A minibinder against a cupin domain, swap by swap

A tryptophan, the first of two in a row at the end of an acidic stretch of loop, was the most distinctive residue of this site. The target was an (S)-ureidoglycine aminohydrolase cupin domain-containing protein from Pseudomonadota, and the binder had 73 residues. Every structure and binding outcome here was predicted by computer, and none was measured.

Target sequence: MAIKKFGTYKAPNVAPITEDLDWWTPVEGKPTMKTWIENATADGQYLTGYWEATPGSYRVTYGVDEFIHMFEGKVTLTADGEAPQHFQAGDTFQIEKGWTGIWKTEETVRKCFAIRVS

Starting binder: RPLSEPLQQLLAILFYLAYKGGPDKVDEFSREFAKVDIDDPEAIARLFERMFPDSPSIRRYLRLFEKQIRAEQ

This is the structural model for those sequences.
């Protein structure tokens, strides 16, 4: 059992994933993303890291719960059939499994995240 | 025997890519992964290949994972 120190969100300790997430469908603009998985448990039930996304919109359905803290940027999250919700640097929130809607990055987002599957 | 650190890092990426799928696929994958020996990297690779045959990102990292397995043999 140990304390694992991550890099910072500006200088992560691992190489990024720069490929598009297969399940996130671009629907506005030319958004891109990068993901850094700083840690995962051996059984894959708890993942933590950093994420960056440039302006644009994706359609997404969440298959897991995700804890989010935003270091930088602005995002608008619009669940299907609901009013948009706005988040910005300094905000902390969680997206729950089953959430379906539009992720609109309005200003480049840099966040940390935690995903716990069960 | 636990997976090597390079294999653990690639597996973390593979978990992340799988979990960004929809809830039905994630639920199915989670049930199937619970049956796999987490110290058996070839069994892990076969599961990802079976569950995500049409994912370009998973295929890319799975090839790297399989290459790393062979490099350690």
């Amino acid at each position: 059992m140990a304390i694992k120190k991550f890099g910072t969100y500006k200088a992560p300790n691992v190489a990024p994933i720069t490929e598009d997430l297969d399940w996130w469908t671009p629907v506005e603009g030319k958004p891109t993303m990068k993901t850094w998985i700083e840690n995962a448990t051996a059984d894959g039930q708890y993942l933590t890291g950093y994420w960056e996304a440039t302006p644009g919109s994706y359609r997404v359905t969440y298959g897991v719960d995700e804890f989010i803290h935003m270091f930088e940027g602005k995002v608008t999250l619009t669940a299907d059939g609901e009013a948009p919700q706005h988040f910005q640097a300094g905000d902390t929130f969680q997206i729950e499994k089953g959430w379906t809607g539009i992720w609109k990055t309005e200003e480049t987002v840099r966040k940390c995240f935690a995903i716990r599957v069960s | 025997r636990p997976l090597s650190e390079p294999l653990q890092q690639l597996l973390a990426i593979l978990f992340y890519l799988a979990y960004k799928g929809g809830p039905d696929k994630v639920d199915e994958f989670s049930r199937e992964f619970a049956k796999v020996d987490i110290d058996d990297p070839e069994a892990i690779a076969r599961l990802f290949e079976r569950m995500f045959p049409d994912s370009p990102s998973i295929r890319r990292y799975l090839r790297l994972f399989e290459k790393q397995i062979r490099a350690e043999q």

The binder's first helix lay across the target's strands and neighbouring loops, with its second and fourth helices adding contacts. At each step, a script made one or two swaps in the reference, meaning the best design so far.

Step 1. On the matter of p.Ala18Trp, predicted binding suffered badly. In helix 1, alanine had only grazed the target's Trp23, whereas tryptophan reached its Gly44 and Val117. The binder's Ser30 gained a hydrogen bond to target Gln45, but its Tyr16 lost target Phe113. The bulky ring may have shifted the helix, and the starting design remained the reference.

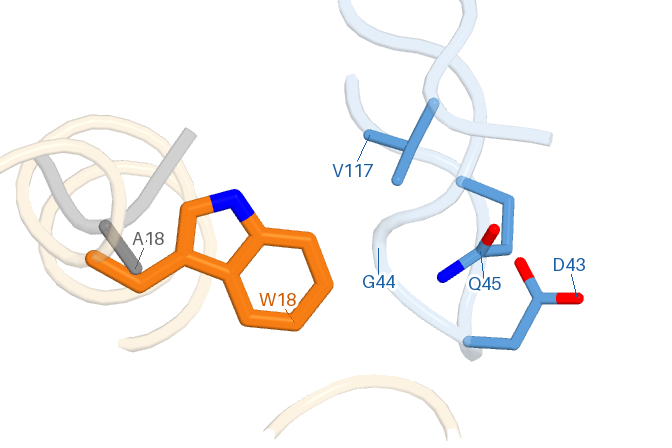
The p.Ala18Trp swap near target Gly44 and Val117, with the old side chain gray, the new one orange and target residues blue. Only one of the repeated predictions is pictured each time, with dashes for its possible hydrogen bonds; the text goes by what most predictions agree on, which may be fewer bonds.

Step 2. The short version for p.Lys20Met with p.Arg60Lys was likely better binding, and both were carried forward. Lys20, in helix 1, had touched target Leu21 and formed a salt bridge with target Glu66. Methionine gave up the bridge but nestled among the target's Leu21, Trp24, Tyr62 and Ile115, its backbone hydrogen-bonding to Trp24. In helix 4, Lys60 kept arginine's salt bridge to target Glu19. A flexible, nonpolar chain plausibly suited the greasy pocket, though the swaps were not separated here.

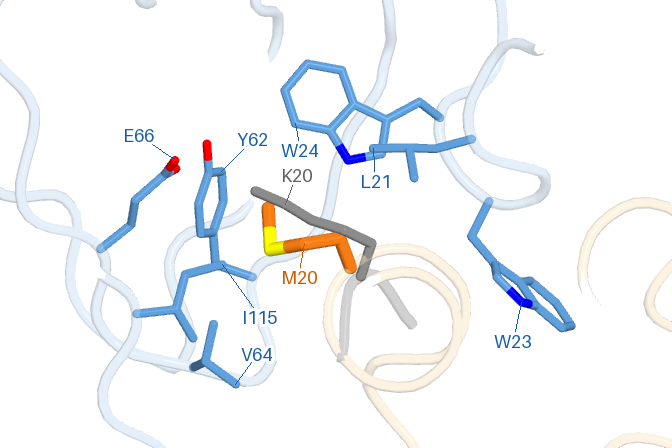
The p.Lys20Met swap among target Leu21, Trp24, Tyr62, Glu66 and Ile115.

Step 3. The model said p.Lys60Arg with p.Glu66Gln left the interface intact, so neither was kept. Either basic residue at 60 paired with target Glu19, and the binder's position 66, also in helix 4, made no lasting contact in either form. This pointed to methionine as the likelier source of the previous gain.

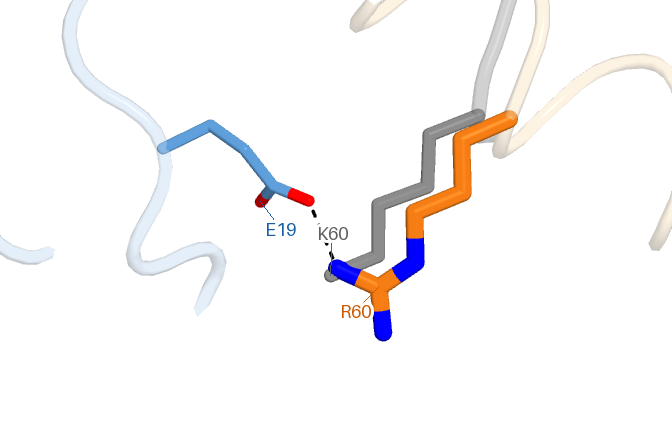
The p.Lys60Arg swap beside target Glu19.

Step 4. With p.Ile13Glu in place, predicted binding was stronger than for the reference, and this design took over. Both side chains rested against target Ile17 from helix 1. The binder's Leu17 gained contact with that isoleucine while its Tyr16 lost it. This small rearrangement did not explain why an acid did better beside a hydrophobic residue.

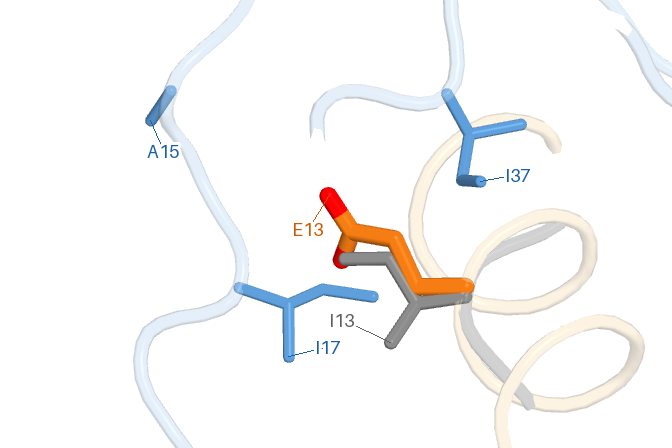
The p.Ile13Glu swap near target Ala15, Ile17 and Ile37.

Step 5. On the matter of p.Leu17Met, predicted binding was essentially unaffected, and leucine stayed. Both residues met target Ile17 from helix 1, suggesting that either medium-sized nonpolar chain could cover it.

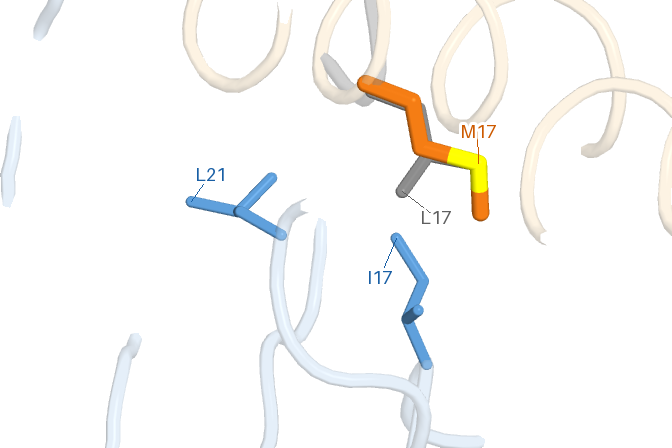
The p.Leu17Met swap near target Ile17 and Leu21.

Step 6. The short version for p.Glu13Ile with p.Ile38Pro was likely worse binding, and both were dropped. Position 13 still touched target Ile17, while proline lost the faint contact that the binder's loop residue Ile38 had made with target Ala42. The binder's Leu17 left target Ile17, and its Ser57 lost a hydrogen bond to target Asp22. Undoing step 4 could account for the decline, but proline may have contributed.

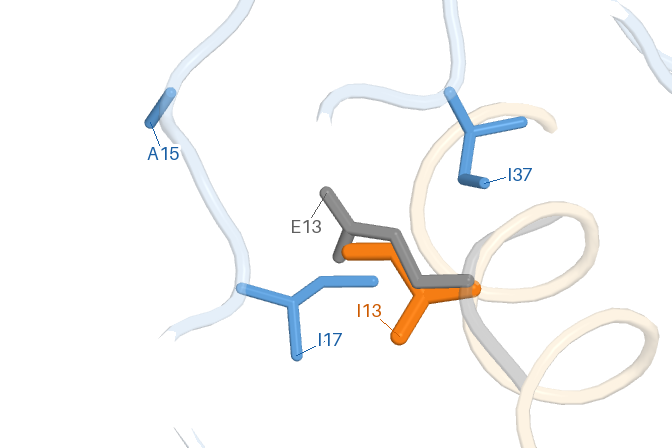
The p.Glu13Ile swap near target Ala15, Ile17 and Ile37.

Step 7. The model said p.Val26Tyr weakened the interface, so valine stayed. From helix 2, valine had fitted against the target's Gly63 and Val64, while tyrosine met only Gly63. An aromatic ring was probably too large to sit comfortably against this loop.

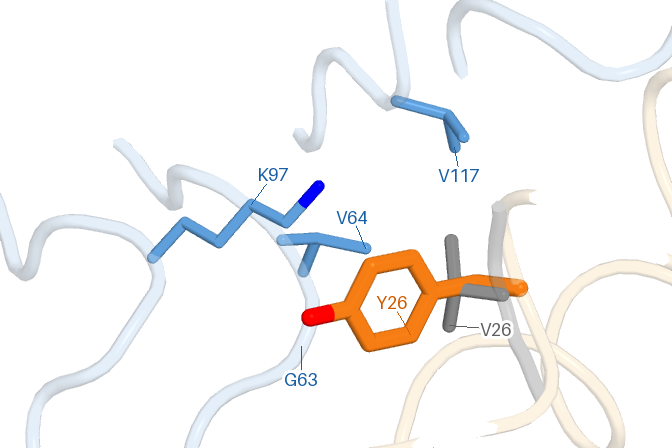
The p.Val26Tyr swap beside target Gly63 and Val64.

Step 8. With p.Gly22His and p.Ser57Pro in place, modelled binding was stronger than for the reference, and both were carried forward. Gly22, in the loop after helix 1, had only brushed target Trp23; histidine lay against target Asp22 and hydrogen-bonded to it. In helix 4, proline gave up serine's hydrogen bond to that aspartate but leaned on it and on target Glu19. The binder's Asp24 also gained contact with target Trp23. Histidine may have supplied a better partner for the acid, and proline may have steadied the start of its helix, but neither was tested alone.

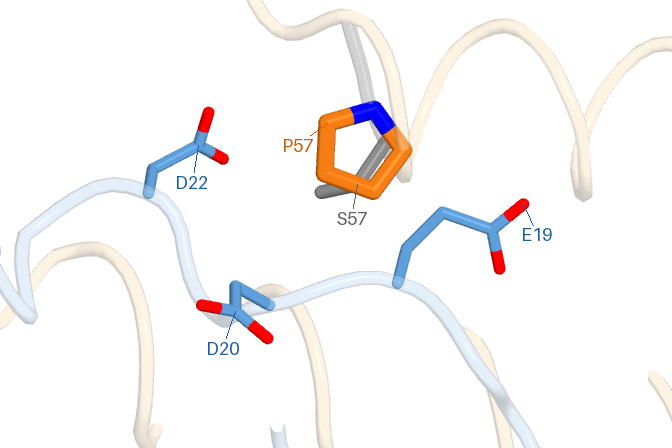
The p.Ser57Pro swap near target Glu19, Asp20 and Asp22.

Step 9. On the matter of p.Val26Ala with p.Pro56Ile, predicted binding was about the same, and neither was kept. Alanine held target Gly63 but lost Val64, which the binder's Tyr19 picked up. Position 56, in helix 4, skimmed target Asp22 either way. Since Val64 could apparently be given up by position 26, bulk looked the better explanation for step 7.

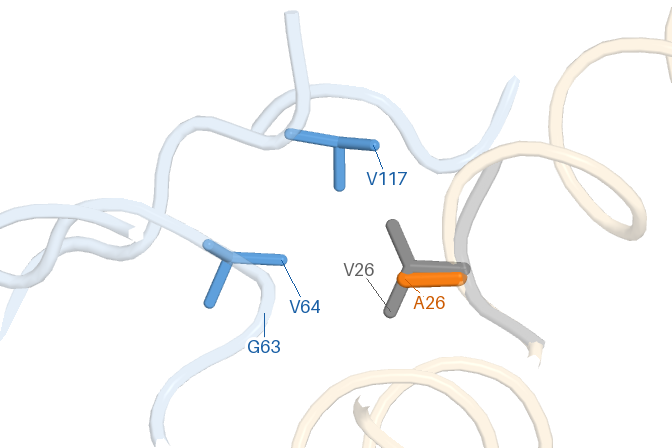
The p.Val26Ala swap near target Gly63, Val64 and Val117.

Step 10. The short version for p.Pro23Thr with p.Phe33Leu, both in helix 2, was likely worse binding, and the reference stood. Proline had touched the target's Trp23 and Thr61. Threonine left the tryptophan, hydrogen-bonded to the Thr61 backbone and reached target Tyr62 and Gly63. Leucine barely reached target Asp43, where phenylalanine had rested, and the binder's Phe15 lost that contact too. Either ring could have been missed, and the new bond did not compensate.

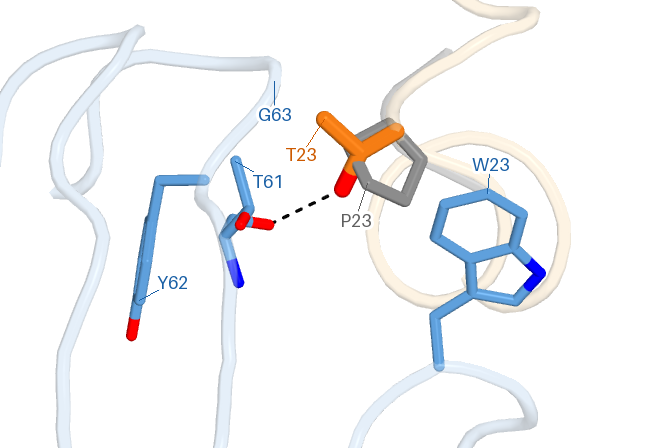
The p.Pro23Thr swap near target Trp23, Thr61, Tyr62 and Gly63.

Step 11. The model said p.Phe33Arg left the interface intact, and phenylalanine stayed. Arginine kept the contact with target Asp43 and added a hydrogen bond to its backbone. Meanwhile, the bonds from binder Met20 to target Trp24 and from binder Ser30 to target Gln45 lapsed. Position 33 evidently did not need an aromatic ring.

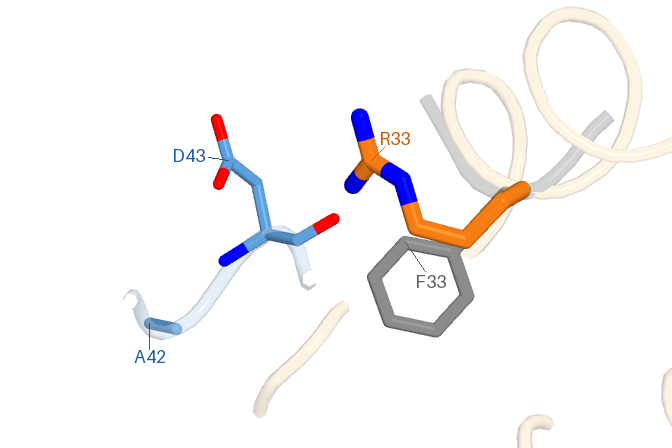
The p.Phe33Arg swap beside target Ala42 and Asp43.

Step 12. With p.Phe15Leu and p.Phe33Tyr in place, expected binding was about the same as for the reference, which was retained. From helix 1, Phe15 had covered the target's Asp43, Gly44 and Leu47, but leucine only skimmed the last two. Tyr33 met Asp43 as phenylalanine had. The binder's Tyr16 lost target Leu47 and its Tyr19 lost a hydrogen bond to target Gln45, at little apparent cost.

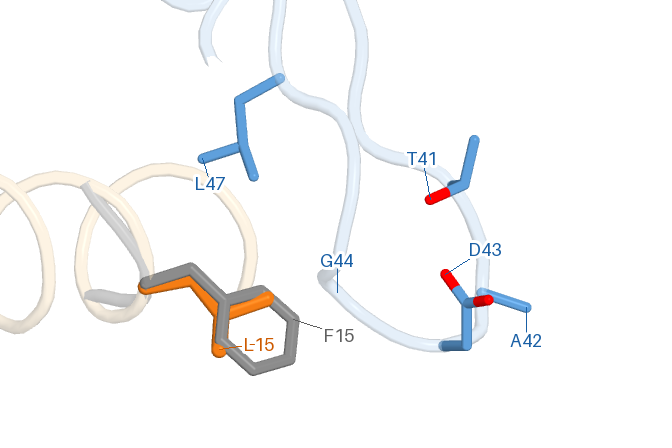
The p.Phe15Leu swap near target Asp43, Gly44 and Leu47.

Step 13. On the matter of p.Ala12Asp, predicted binding was largely unaffected, and alanine stayed. This helix 1 position traded contact with target Ile37 for target Ala40, and the Met20 backbone bond to target Trp24 lapsed again. The aspartate perhaps had room to point its charge toward solvent.

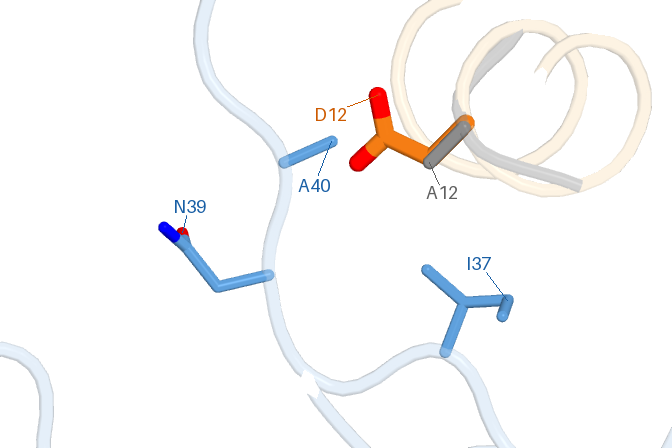
The p.Ala12Asp swap near target Ile37, Asn39 and Ala40.

Step 14. The short version for p.Phe15Leu alone was likely no change, and it was not kept. Leucine again made only glancing contact with target Gly44 and Leu47, with the same losses at binder Tyr16 and Tyr19. This suggested that Tyr33 had not masked a penalty in step 12, and that the Phe15 ring was dispensable.

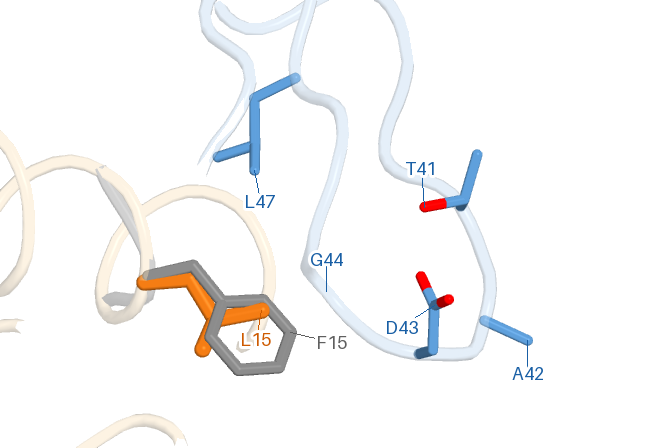
The p.Phe15Leu swap beside target Gly44 and Leu47.

Step 15. The model said p.Tyr16His with p.Gly21Ala weakened the interface, and both were dropped. Tyr16 had reached from helix 1 to the target's Leu21, Thr35, Ile37, Leu47, Phe113 and Ile115, hydrogen-bonding to Thr35. The smaller, more polar histidine lost Leu21, Ile115 and that bond. Alanine touched target Trp23 but lacked glycine's backbone-to-backbone hydrogen bond with it, and the binder's Met20 and His22 lost their bonds to the same loop. A poorly filled pocket or a disturbed helix end could each have been responsible.

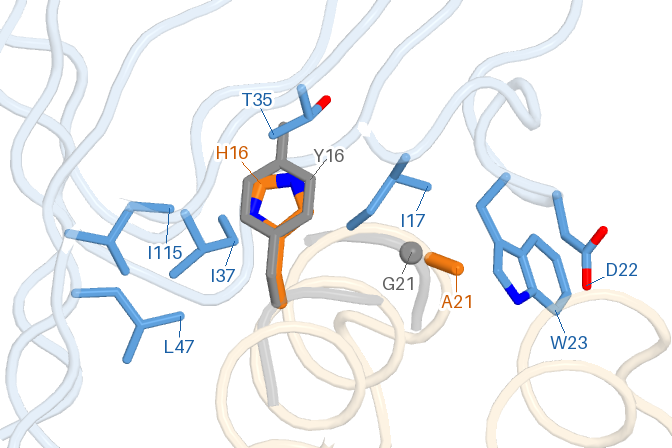
The p.Tyr16His and p.Gly21Ala swaps near target Trp23, Thr35, Ile37, Leu47 and Ile115.

Step 16. With p.Val26Leu and p.Tyr61Trp in place, predicted binding was weaker than for the reference, so neither was kept. Leucine met target Gly63 but not Val64. In helix 4, tryptophan kept tyrosine's contact with target Ile17 and added target Glu19. The binder's Tyr19 shifted toward target Gly44 and Leu47, and both it and binder Ser30 lost hydrogen bonds to target Gln45. Crowding at 26 would fit the earlier results, though tryptophan could share the blame.

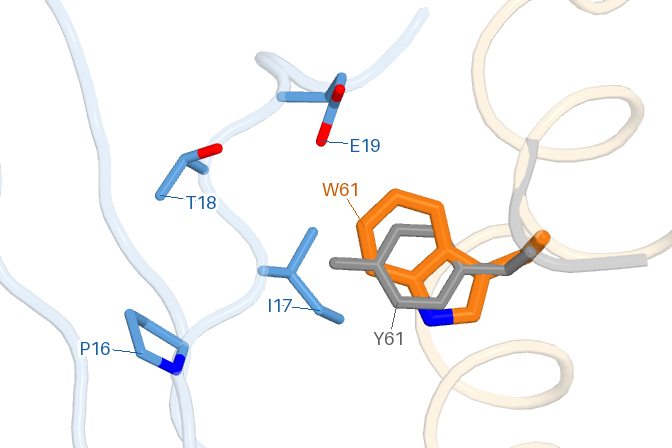
The p.Tyr61Trp swap near target Ile17 and Glu19.

Step 17. On the matter of p.Gln9Met with p.Asp24Val, predicted binding suffered badly, and both were discarded. Gln9, in helix 1, had touched target Val14 and hydrogen-bonded to the backbone of target Ile37, while Asp24, in helix 2, had lain against target Trp23. Neither replacement held any lasting contact, and the binder's Glu13 also lost Ile37. Methionine could not reproduce the amide's bond, but the damage could not be assigned to one swap.

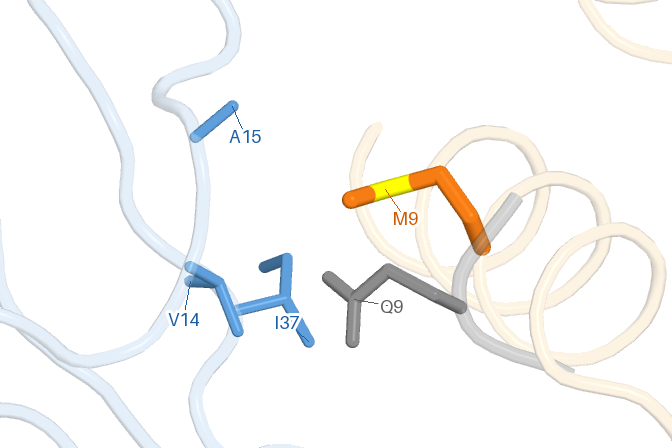
The p.Gln9Met swap near target Val14, Ala15 and Ile37.

Step 18. The short version for p.Ala12Met with p.Tyr16Leu was likely worse binding, and the reference stood. Methionine extended alanine's contact with target Ile37 to Asn39 and Ala40. Leucine kept the target's Thr35, Ile37 and Leu47 and gained Ile17, but lost Leu21, Phe113, Ile115 and the hydrogen bond to Thr35. As in step 15, a shorter residue seemed unable to do tyrosine's job, although a second swap again accompanied it.

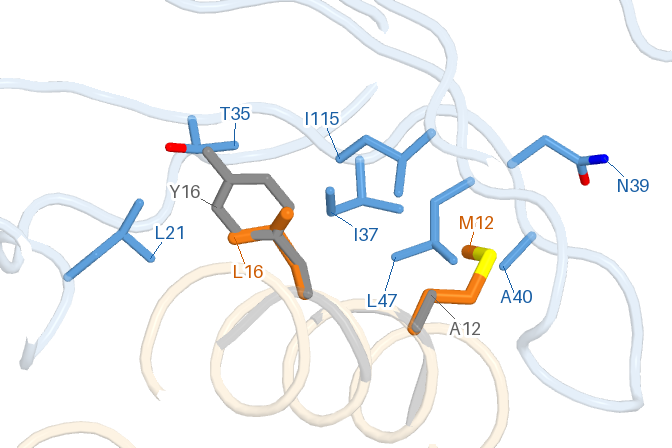
The p.Tyr16Leu and p.Ala12Met swaps near target Leu21, Thr35, Ile37, Ala40 and Ile115.

The best design overall came from step 8 and carried p.Ile13Glu, p.Lys20Met, p.Gly22His, p.Ser57Pro and p.Arg60Lys. It was predicted to bind far better than the starting design, with a confidently modelled interface.

Final binder: RPLSEPLQQLLAELFYLAYMGHPDKVDEFSREFAKVDIDDPEAIARLFERMFPDSPPIRKYLRLFEKQIRAEQ

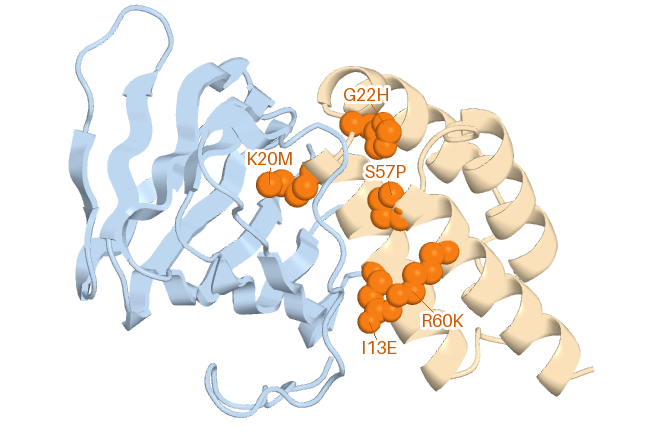
The whole final complex, with the target pale blue, the binder pale orange and side chains that differ from the start shown as orange spheres.

The predictions favored an interface built on the binder's first helix. At 16 they favored tyrosine, spanning the target's hydrophobic strand surface and bonding to its Thr35, and at 20 a flexible nonpolar chain beside target Trp24 and Ile115. Glutamate was preferred to isoleucine at 13, and the better designs kept the backbone hydrogen bonds made by binder Gln9 and Gly21.

Around the target's acidic loop, the favored binder offered His22 and Pro57 to Asp22, Pro23 and Asp24 to Trp23, and a basic residue at 60 to Glu19, although these were only varied in pairs. Binder positions 12, 15, 17 and 33 each tolerated an alternative. The predictions argued against bulk at 18 and 26, against shortening Tyr16, and against making 9 and 24 hydrophobic together.